Interviewer: The target is the transcriptional repressor LexA from Eubacteriales: MSSIGNKIVFSRNLRALMEARGKDRKQVCKDLGFKYTTFTDWYNGNKYPRIDKIEMLADYFGVLKSDLIEDKTELPSNAILYNSSHKAPIIGSIPAGYPVLAFEDIEGYADIPYSDEENCFFLRVNGESMKNAGIHTGDLVLIRRQKCADDGQVVAARVNGDEATLKRYKRQGNSVLLLPENPDFEPRIVPVSDFENGDAEIIGIALEVRHTL

The starting nanobody, numbered sequentially along the chain, is: DVQLVESGGGLVQAGGSLRVSCAASGRTRSIVLMGWFRQAPGKEREFVAAIRWYNDKTYYADSVKGRFTISRDSAKNTVYLQMNSLKPEDTAVYYCAASNLLFVDDPSDEDKYNYWGQGTQVTVSS

Computed backbone of the complex, before any changes:
């Protein structure tokens, strides 16, 4: 039997909007004057609301009625729906200057498996200084914001206000070695005091590399 | 280089609803966070709500939580503030603001927003 005004689609869209906006059923009912049991029937896909209620919900969430009514998926029947609530921006470089992380352009966004997305970004690699670590021009490297690193971690770091680069981190006495993974490039030896006074900084640690085909 | 234009302000009776919007233009690809602040006469400007551009995570001041909803339309580079159950104390000039800073730990910190609109008046009559 076909379902006119598909109540399952409405329920799914309603729940997705509520989750995205941080609203629970009690809050929506209080704000709009709905009976909790009636709203729960819509939420669970047991009933389809009248059009005037759909209009109230659309206005409440700041969306179109079609965002509640229509099935907007275009996936093949054999696809696995990927639904991530966590994303991070893609940037091409961290330019020279202090204090830095104001960006000219964000290239886009990519899904991440981490809940602390406010501390994450992807850096698009431009150059070959890390090629022996498997990091090549055009790759995306996921960076988590962090001021410190452990030996052997790959970091995004800035020295003397230069453009940030990816290097392997190693602490050696009162110095930090910022090591390329390419013999054609020279290491940087940075006094620990430069990190203390702001002449050098670790922006974050590299968590993963993504290569887009 | 980002321009923000508010619209939708006006006069509304207490208990009513109003929707304000903010259209962003220019170098909008740099925007990470957009939000609303308000300033009543004789008072300091205060945070109302914000939305993180890439994951739609929302933040609200306690005084508006449950009554106001922030949302966006990425195709139009527009953010909306739906204001329900309005009270006379909600009367203020509402300013749209945007940030291009990657790391904003406290979305209520107005110093982290580097683009501002001209404001739109919302008046709630008793």
């Amino acid at each position: 039997m076909s379902s006119i005004g598909n109540k399952i689609v409405f329920s799914r869209n309603l729940r997705a909007l509520m989750e995205a906006r941080g609203k629970d059923r009690k809050q929506v009912c209080k704000d709009l004057g709905f009976k909790y049991t009636t709203f729960t029937d819509w939420y669970n896909g047991n009933k389809y609301p009248r059009i005037d209620k759909i209009e109230m919900l659309a206005d409440y969430f700041g969306v179109l009625k079609s965002d509640l009514i229509e099935d907007k998926t275009e996936l093949p029947s054999n696809a696995i729906l990927y639904n991530s609530s966590h994303k991070a921006p893609i940037i091409g470089s961290i330019p020279a200057g202090y204090p830095v992380l104001a960006f000219e352009d964000i290239e886009g966004y990519a899904d991440i498996p981490y809940s602390d997305e406010e501390n994450c970004f992807f850096l698009r690699v431009n150059g070959e200084s890390m090629k022996n670590a498997g990091i090549h021009t055009g790759d995306l490297v996921l960076i988590r914001r962090q001021k410190c690193a452990d030996d052997g971690q790959v970091v995004a770091a800035r020295v003397n206000g230069d453009e940030a680069t990816l290097k392997r981190y190693k602490r050696q006495g009162n110095s930090v070695l910022l090591l390329p993974e390419n013999p054609d490039f020279e290491p940087r030896i940075v006094p620990v005091s430069d990190f203390e006074n702001g002449d050098a900084e670790i922006i974050g640690i590299a968590l993963e590399v993504r290569h887009t085909l | 280089d980002v321009q923000l234009v508010e619209s939708g302000g006006g006069l509304v009776q207490a208990g009513g609803s109003l929707r304000v919007s903010c259209a962003a233009s220019g170098r909008t690809r740099s925007i990470v966070l957009m939000g609303w602040f308000r300033q009543a006469p004789g008072k300091e400007r205060e945070f109302v709500a914000a939305i993180r551009w890439y994951n739609d995570k929302t933040y609200y001041a306690d005084s508006v939580k449950g009554r106001f909803t922030i949302s966006r339309d990425s195709a139009k580079n527009t953010v909306y503030l739906q204001m329900n159950s309005l009270k006379p104390e909600d009367t203020a000039v509402y300013y749209c603001a945007a940030s291009n800073l990657l790391f904003v730990d406290d979305p209520s910190d107005e110093d982290k927003y580097n683009y501002w609109g001209q404001g739109t008046q919302v008046t709630v009559s008793s």

Designer: All structures and effects on binding here are a prediction model's presumably reasonable guesses, not measurements.

Interviewer: What happens with R52Y/Y54L/F103L?

Designer: In the binder's CDR2, Arg52 forms a salt bridge with target Glu118, while Tyr54 lies against target Lys87, Ala88, Pro89, Tyr109 and Glu117. In CDR3, Phe103 rests on target Leu101, Asn119, Phe121 and Arg145. With all three replaced, the modelled interface deteriorates sharply, and the binder has no reliable placement. The blame cannot be divided, and the starting sequence remains the working design.

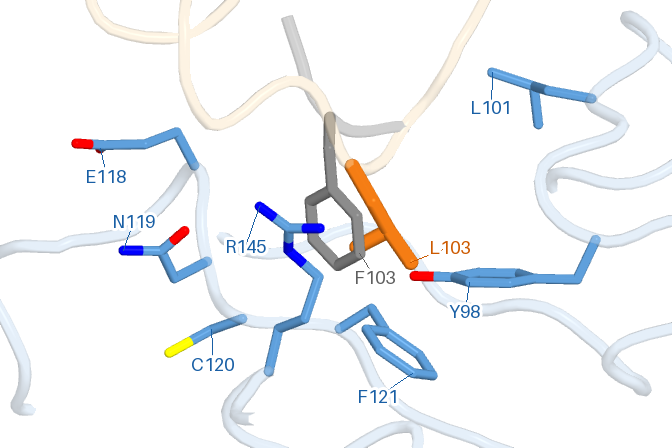
F103L near target Leu101, Asn119, Phe121 and Arg145, with the old side chain gray, the new one orange and target residues blue. In every panel, a dashed line is a polar contact in that particular model; some don't hold up in repeat predictions, and the text doesn't count them.

Interviewer: And Y54Q alone?

Designer: Besides its packing, binder Tyr54 hydrogen-bonds to the backbone of target Glu117. With glutamine, the modelled interface improves greatly, and this becomes the working design. Gln54 bonds to the backbones of both target Lys87 and Glu117 and still touches Tyr109. Its amide, both donor and acceptor, probably suits this exposed backbone better than a ring. Binder Asn55 also gains a hydrogen bond to target Glu118, and binder Asn100 one to the backbone of target Phe103.

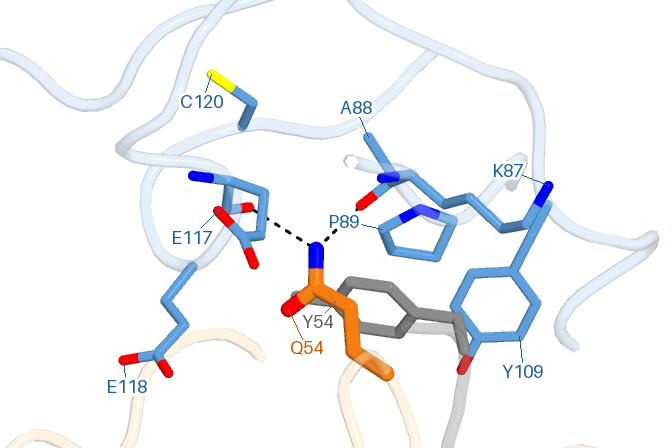
Y54Q among target Lys87, Tyr109 and Glu117.

Interviewer: How does R27V/Q54K/Y59H fare?

Designer: Binder Gln54 holds those two backbone bonds, whereas Arg27 in CDR1 and Tyr59 in CDR2 only graze target Glu104 and Glu118, respectively. The modelled interface deteriorates severely, leaving no trustworthy pose. Position 54 has the most to lose, though this variant does not isolate it.

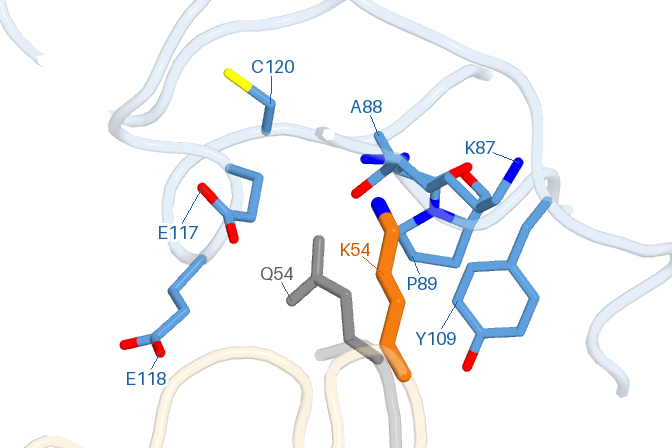
Q54K beside target Lys87, Tyr109 and Glu117.

Interviewer: What about L102V, in CDR3?

Designer: Binder Leu102 pairs backbone to backbone with target Leu101 and nestles against target Leu101, Phe103 and Phe121. The modelled interface deteriorates, so leucine stays. Valine keeps those contacts and adds target Ala102, and binder Phe103 reaches target Ile203, but binder Asn55 loses its bond to target Glu118. That distant loss may matter, since the local contacts don't explain the result.

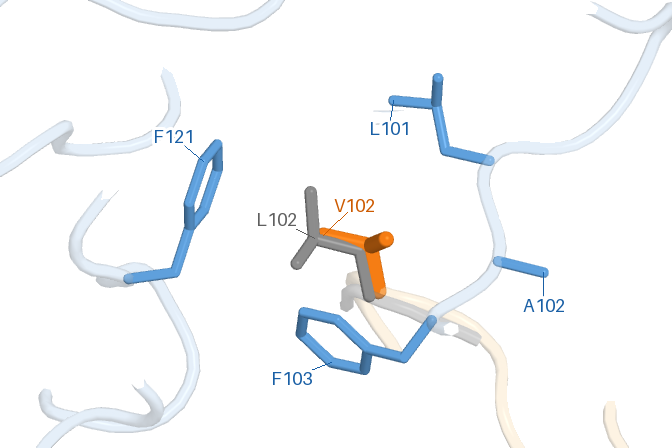
L102V against target Leu101, Ala102, Phe103 and Phe121.

Interviewer: What does S30K/L102D/F103D do?

Designer: Ser30 in CDR1 brushes target Phe103 and Glu104, while binder Leu102 and Phe103 cover the largely hydrophobic patch around target Phe121. There is a large deterioration in the modelled interface, and the binder's position becomes uncertain. Burying two carboxylates on that patch is probably costly, although the lysine could contribute.

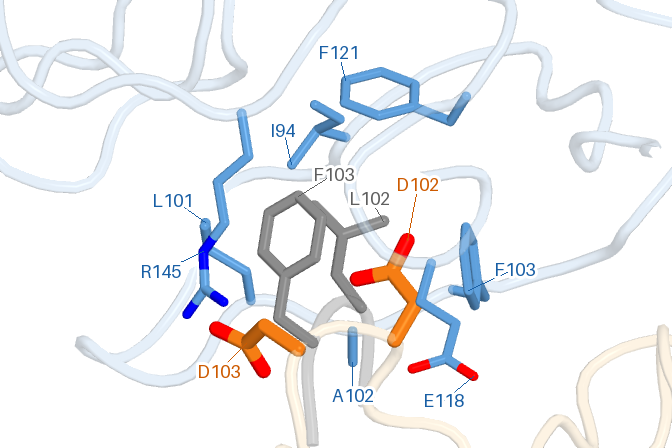
L102D and F103D near target Leu101, Phe103, Phe121 and Arg145.

Interviewer: And Q54K by itself?

Designer: It removes the binder amide linking the backbones of target Lys87 and Glu117. That is enough for the modelled interface to deteriorate drastically, with no dependable pose. Lysine's charged tip cannot accept a hydrogen bond, and it may sit poorly beside target Lys87 despite the nearby glutamates.

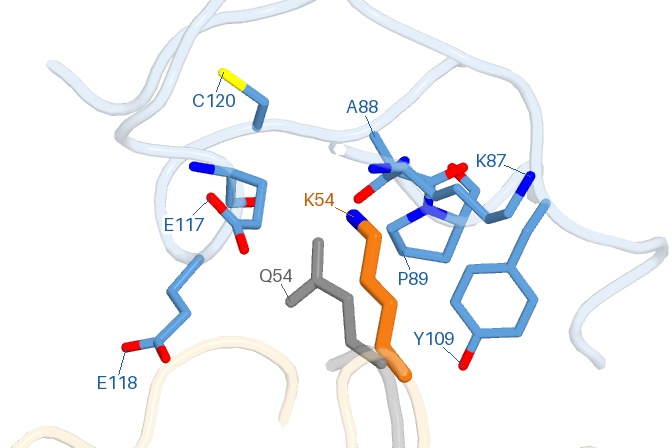
Q54K with target Lys87, Glu117 and Glu118.

Interviewer: What comes of W53L/Q54Y/D56N?

Designer: On either side of Gln54 and its backbone bonds in CDR2, Trp53 lightly touches target Tyr109 and Asp56 has no consistent partner. The modelled interface deteriorates greatly, and no convincing arrangement emerges. Restoring tyrosine undoes the earlier gain, but the starting design had a defined pose with it, so the other substitutions probably add harm.

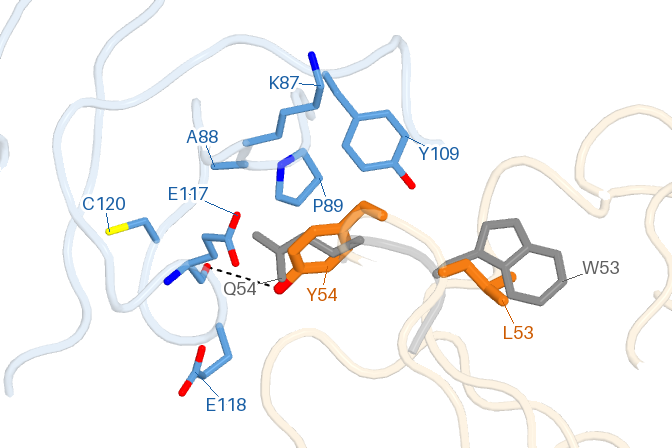
W53L and Q54Y near target Lys87, Pro89, Tyr109 and Glu117.

Interviewer: How about R29W/L101Y/F103D?

Designer: Arg29 in CDR1 makes a salt bridge with target Asp105 and hydrogen-bonds to the backbone of target Ile106. Binder Leu101 touches target Val100, and binder Phe103 meets target Asn119, Phe121 and Arg145. Here the modelled interface deteriorates steeply, and the binder cannot be placed with confidence. Disturbing two loops at once may be responsible, with each substitution's share unknown.

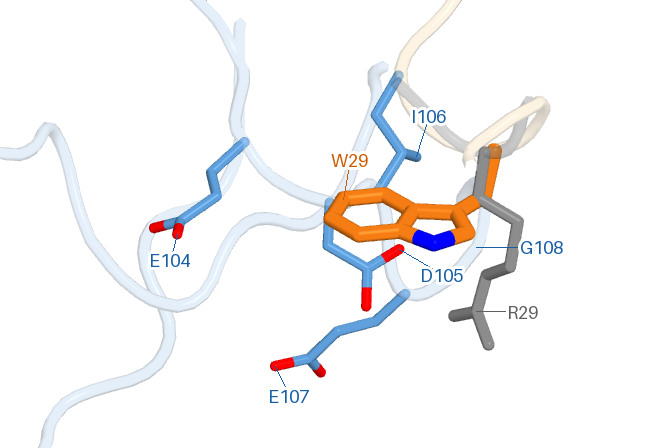
R29W beside target Glu104, Asp105 and Ile106.

Interviewer: What is predicted for R52Q?

Designer: Binder Arg52 lies along target Glu118 and pairs with its charge. With glutamine, the modelled interface deteriorates sharply and has no settled pose. A shorter, neutral side chain cannot make that salt bridge, which suggests that the bridge anchors CDR2.

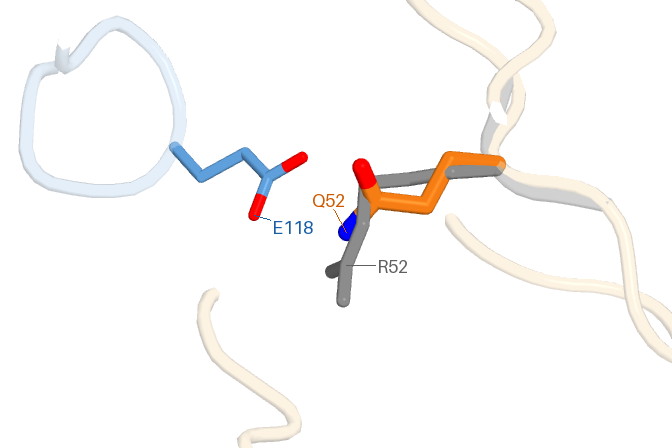
R52Q opposite target Glu118.

Interviewer: And Q54N?

Designer: Binder Gln54 spans target Lys87 and Glu117, and asparagine offers the same amide one carbon shorter. The modelled interface deteriorates by a wide margin. Asn54 keeps the bond to target Lys87 and contact with Tyr109, but loses Glu117. Binder Asn55 now leans on that glutamate, while target Glu118 loses its salt bridge to binder Arg52 and its bond to Asn55. The shorter reach seems to pull the loop out of alignment.

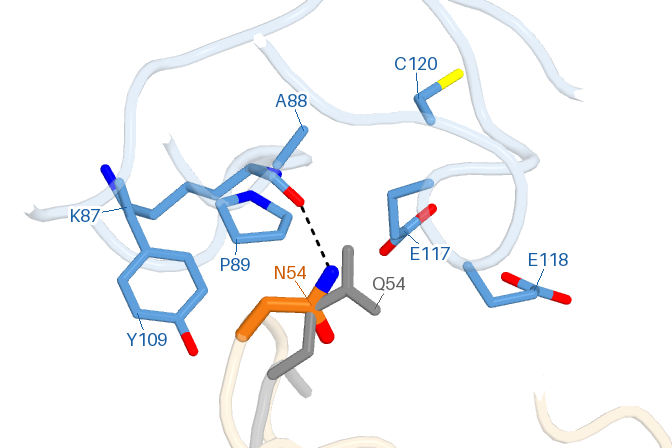
Q54N among target Lys87, Tyr109, Glu117 and Glu118.

Interviewer: Where does R29H/N100V/F103Y lead?

Designer: Binder Arg29 holds target Asp105 and Ile106, Asn100 in CDR3 bonds to the backbone of target Phe103, and the binder's own Phe103 sits against target Phe121 and its neighbours. The modelled interface deteriorates severely, with no credible placement. Histidine is mostly neutral, valine lacks a hydrogen-bonding side chain and tyrosine adds a hydroxyl, so any of them could matter.

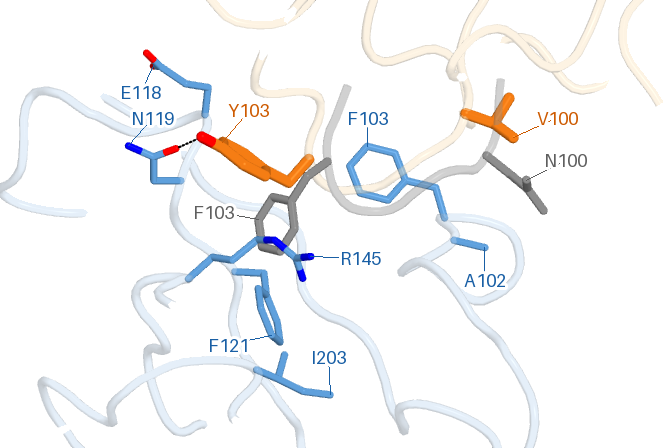
N100V and F103Y near target Ala102, Phe103, Phe121 and Arg145.

Interviewer: What happens with Y59S?

Designer: Binder Tyr59 only skims target Glu118. The modelled interface is essentially unchanged, and the working design keeps tyrosine. Serine makes no lasting contact, so the ring appears dispensable.

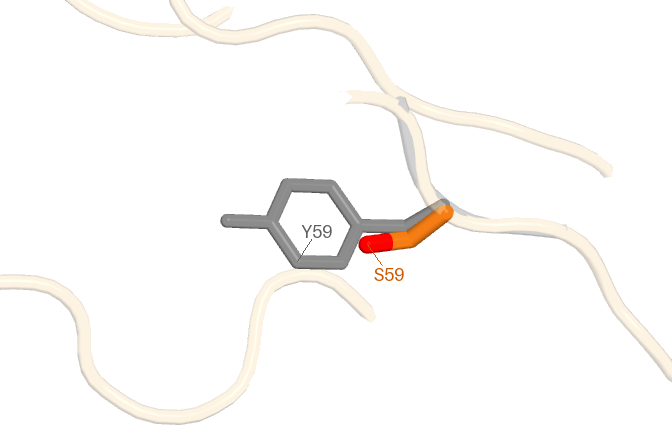
Y59S, with no target residue close enough to be drawn.

Interviewer: And with K57R?

Designer: Lys57 in CDR2 also has only marginal contact with target Glu118. The modelled interface holds about level, so the substitution is not carried forward. Arginine does form a salt bridge with that glutamate, perhaps adding little because binder Arg52 already pairs with it.

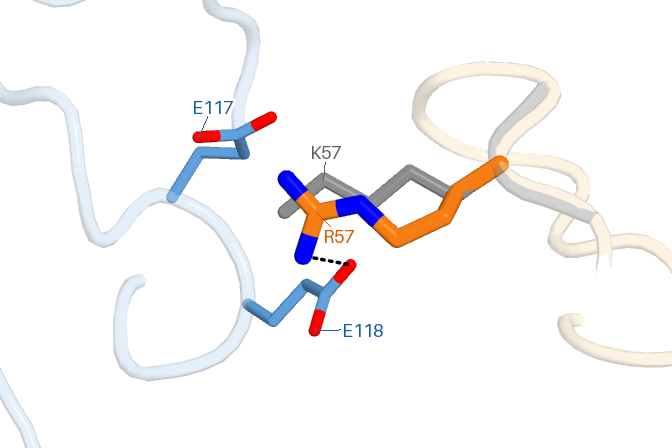
K57R near target Glu117 and Glu118.

Interviewer: How does F103Y do alone?

Designer: Binder Phe103 fits against target Asn119, Phe121 and Arg145. With one added hydroxyl, the modelled interface deteriorates drastically, and the pose is no longer reliable. The site may lack room for the oxygen, or a partner to compensate for stripping away its water.

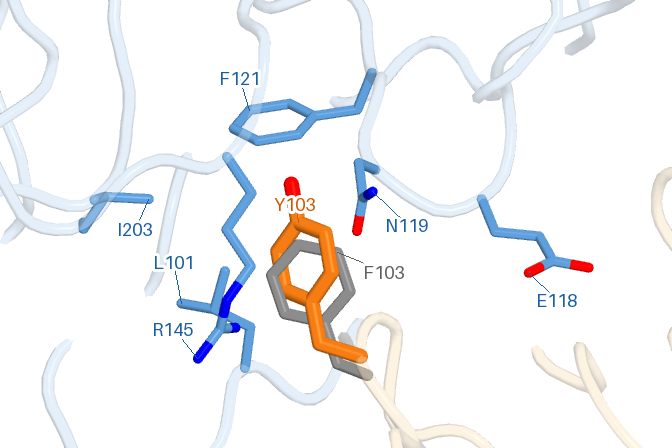
F103Y among target Leu101, Asn119, Phe121, Arg145 and Ile203.

Interviewer: What about Q54I?

Designer: Binder Gln54 touches target Tyr109 as well as bonding to Lys87 and Glu117. The modelled interface deteriorates, though less than with asparagine or lysine. Isoleucine still rests on target Tyr109 and Glu117 but makes neither hydrogen bond. Unlike asparagine, it leaves the contacts with target Glu118 intact, which may explain the smaller cost.

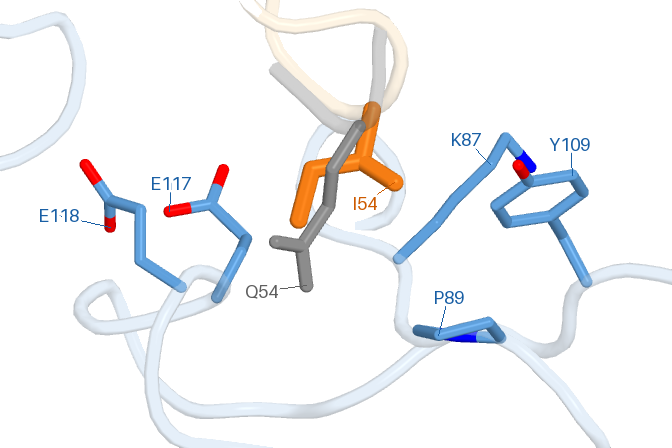
Q54I beside target Lys87, Tyr109 and Glu117.

Interviewer: What does L101R/L102V/K112E give?

Designer: All are in CDR3. Binder Leu101 touches target Val100, binder Leu102 sits on target Leu101, Phe103 and Phe121, and Lys112 has no regular target contact. The modelled interface improves, and this variant becomes the working design. Arg101 still lies against target Val100, presumably through its aliphatic stem, and Glu112 finds no steady partner. As before, Val102 adds target Ala102 and binder Phe103 reaches target Ile203, but now binder Asn55 keeps its bond to target Glu118. Since L102V alone was unfavorable, one or both companions apparently matter, though the contacts don't show how.

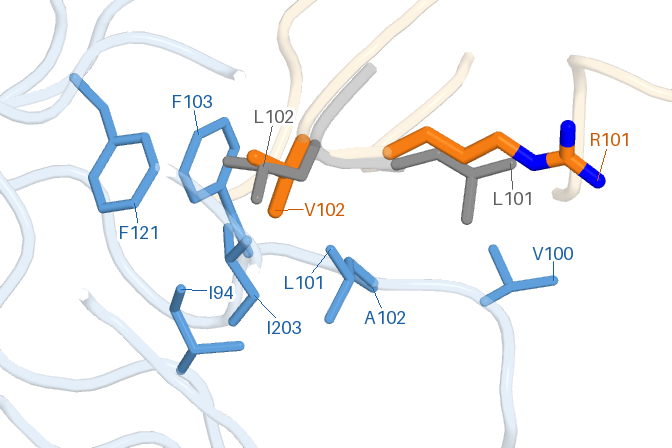
L101R and L102V against target Val100, Leu101, Ala102, Phe103 and Phe121.

Interviewer: And R52Y on that background?

Designer: Binder Arg52 still forms its salt bridge with target Glu118. With tyrosine, the modelled interface deteriorates greatly, so arginine stays. The ring touches the glutamate and binder Lys57 takes over the salt bridge, but binder Gln54 loses its hold on target Lys87 and its packing against Glu117. A charge supplied from elsewhere apparently cannot seat the loop in the same way.

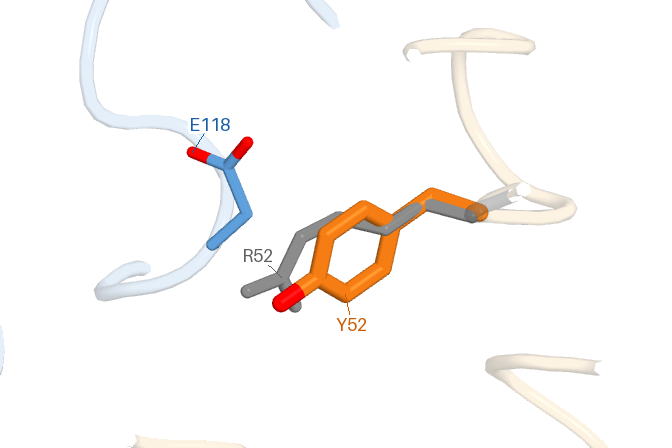
R52Y next to target Glu118.

Interviewer: Which design is best overall?

Designer: The one carrying Y54Q/L101R/L102V/K112E, whose modelled interface is confidently predicted and greatly improved over the start: DVQLVESGGGLVQAGGSLRVSCAASGRTRSIVLMGWFRQAPGKEREFVAAIRWQNDKTYYADSVKGRFTISRDSAKNTVYLQMNSLKPEDTAVYYCAASNRVFVDDPSDEDEYNYWGQGTQVTVSS

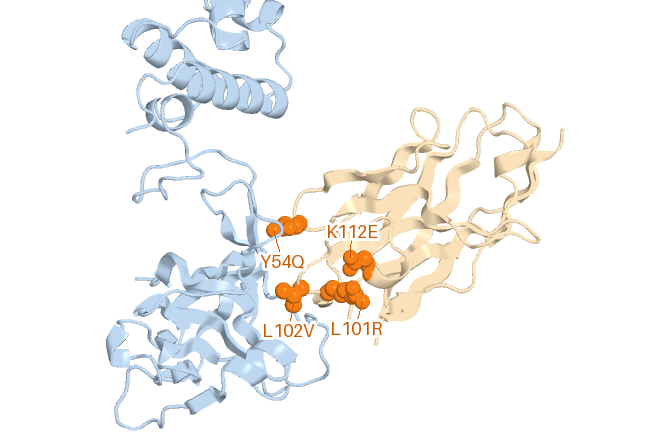
The whole final complex, with the target pale blue, the binder pale orange and side chains that differ from the start as orange spheres.

Interviewer: What does this target want from a binder?

Designer: In CDR2, the predictions favor a precise polar fit: arginine at 52 to pair with target Glu118, and glutamine at 54 to span the backbones of target Lys87 and Glu117. Binder Asn55 supports them by bonding to both glutamates.

In CDR3, they favor phenylalanine at 103, against target Phe121 and Arg145, and an aliphatic residue at 102, whose backbone pairs with target Leu101. Valine there comes out ahead only alongside L101R/K112E. The best model also retains binder Asn100 on the backbone of target Phe103, and salt bridges from binder Arg29 to target Asp105 and from binder Asp105 to target Arg145, though no variant tests these individually.

The predictions argue against glutamine or tyrosine at binder position 52, against lysine, asparagine, isoleucine or tyrosine at 54, and against a hydroxyl on the ring at 103. Aspartates at 102 and 103 look unfavorable too, but appear only in combinations. At the fringe, K57R and Y59S make little difference to predicted binding, so the models favor preserving the fit of the central side chains over adding another contact beside them.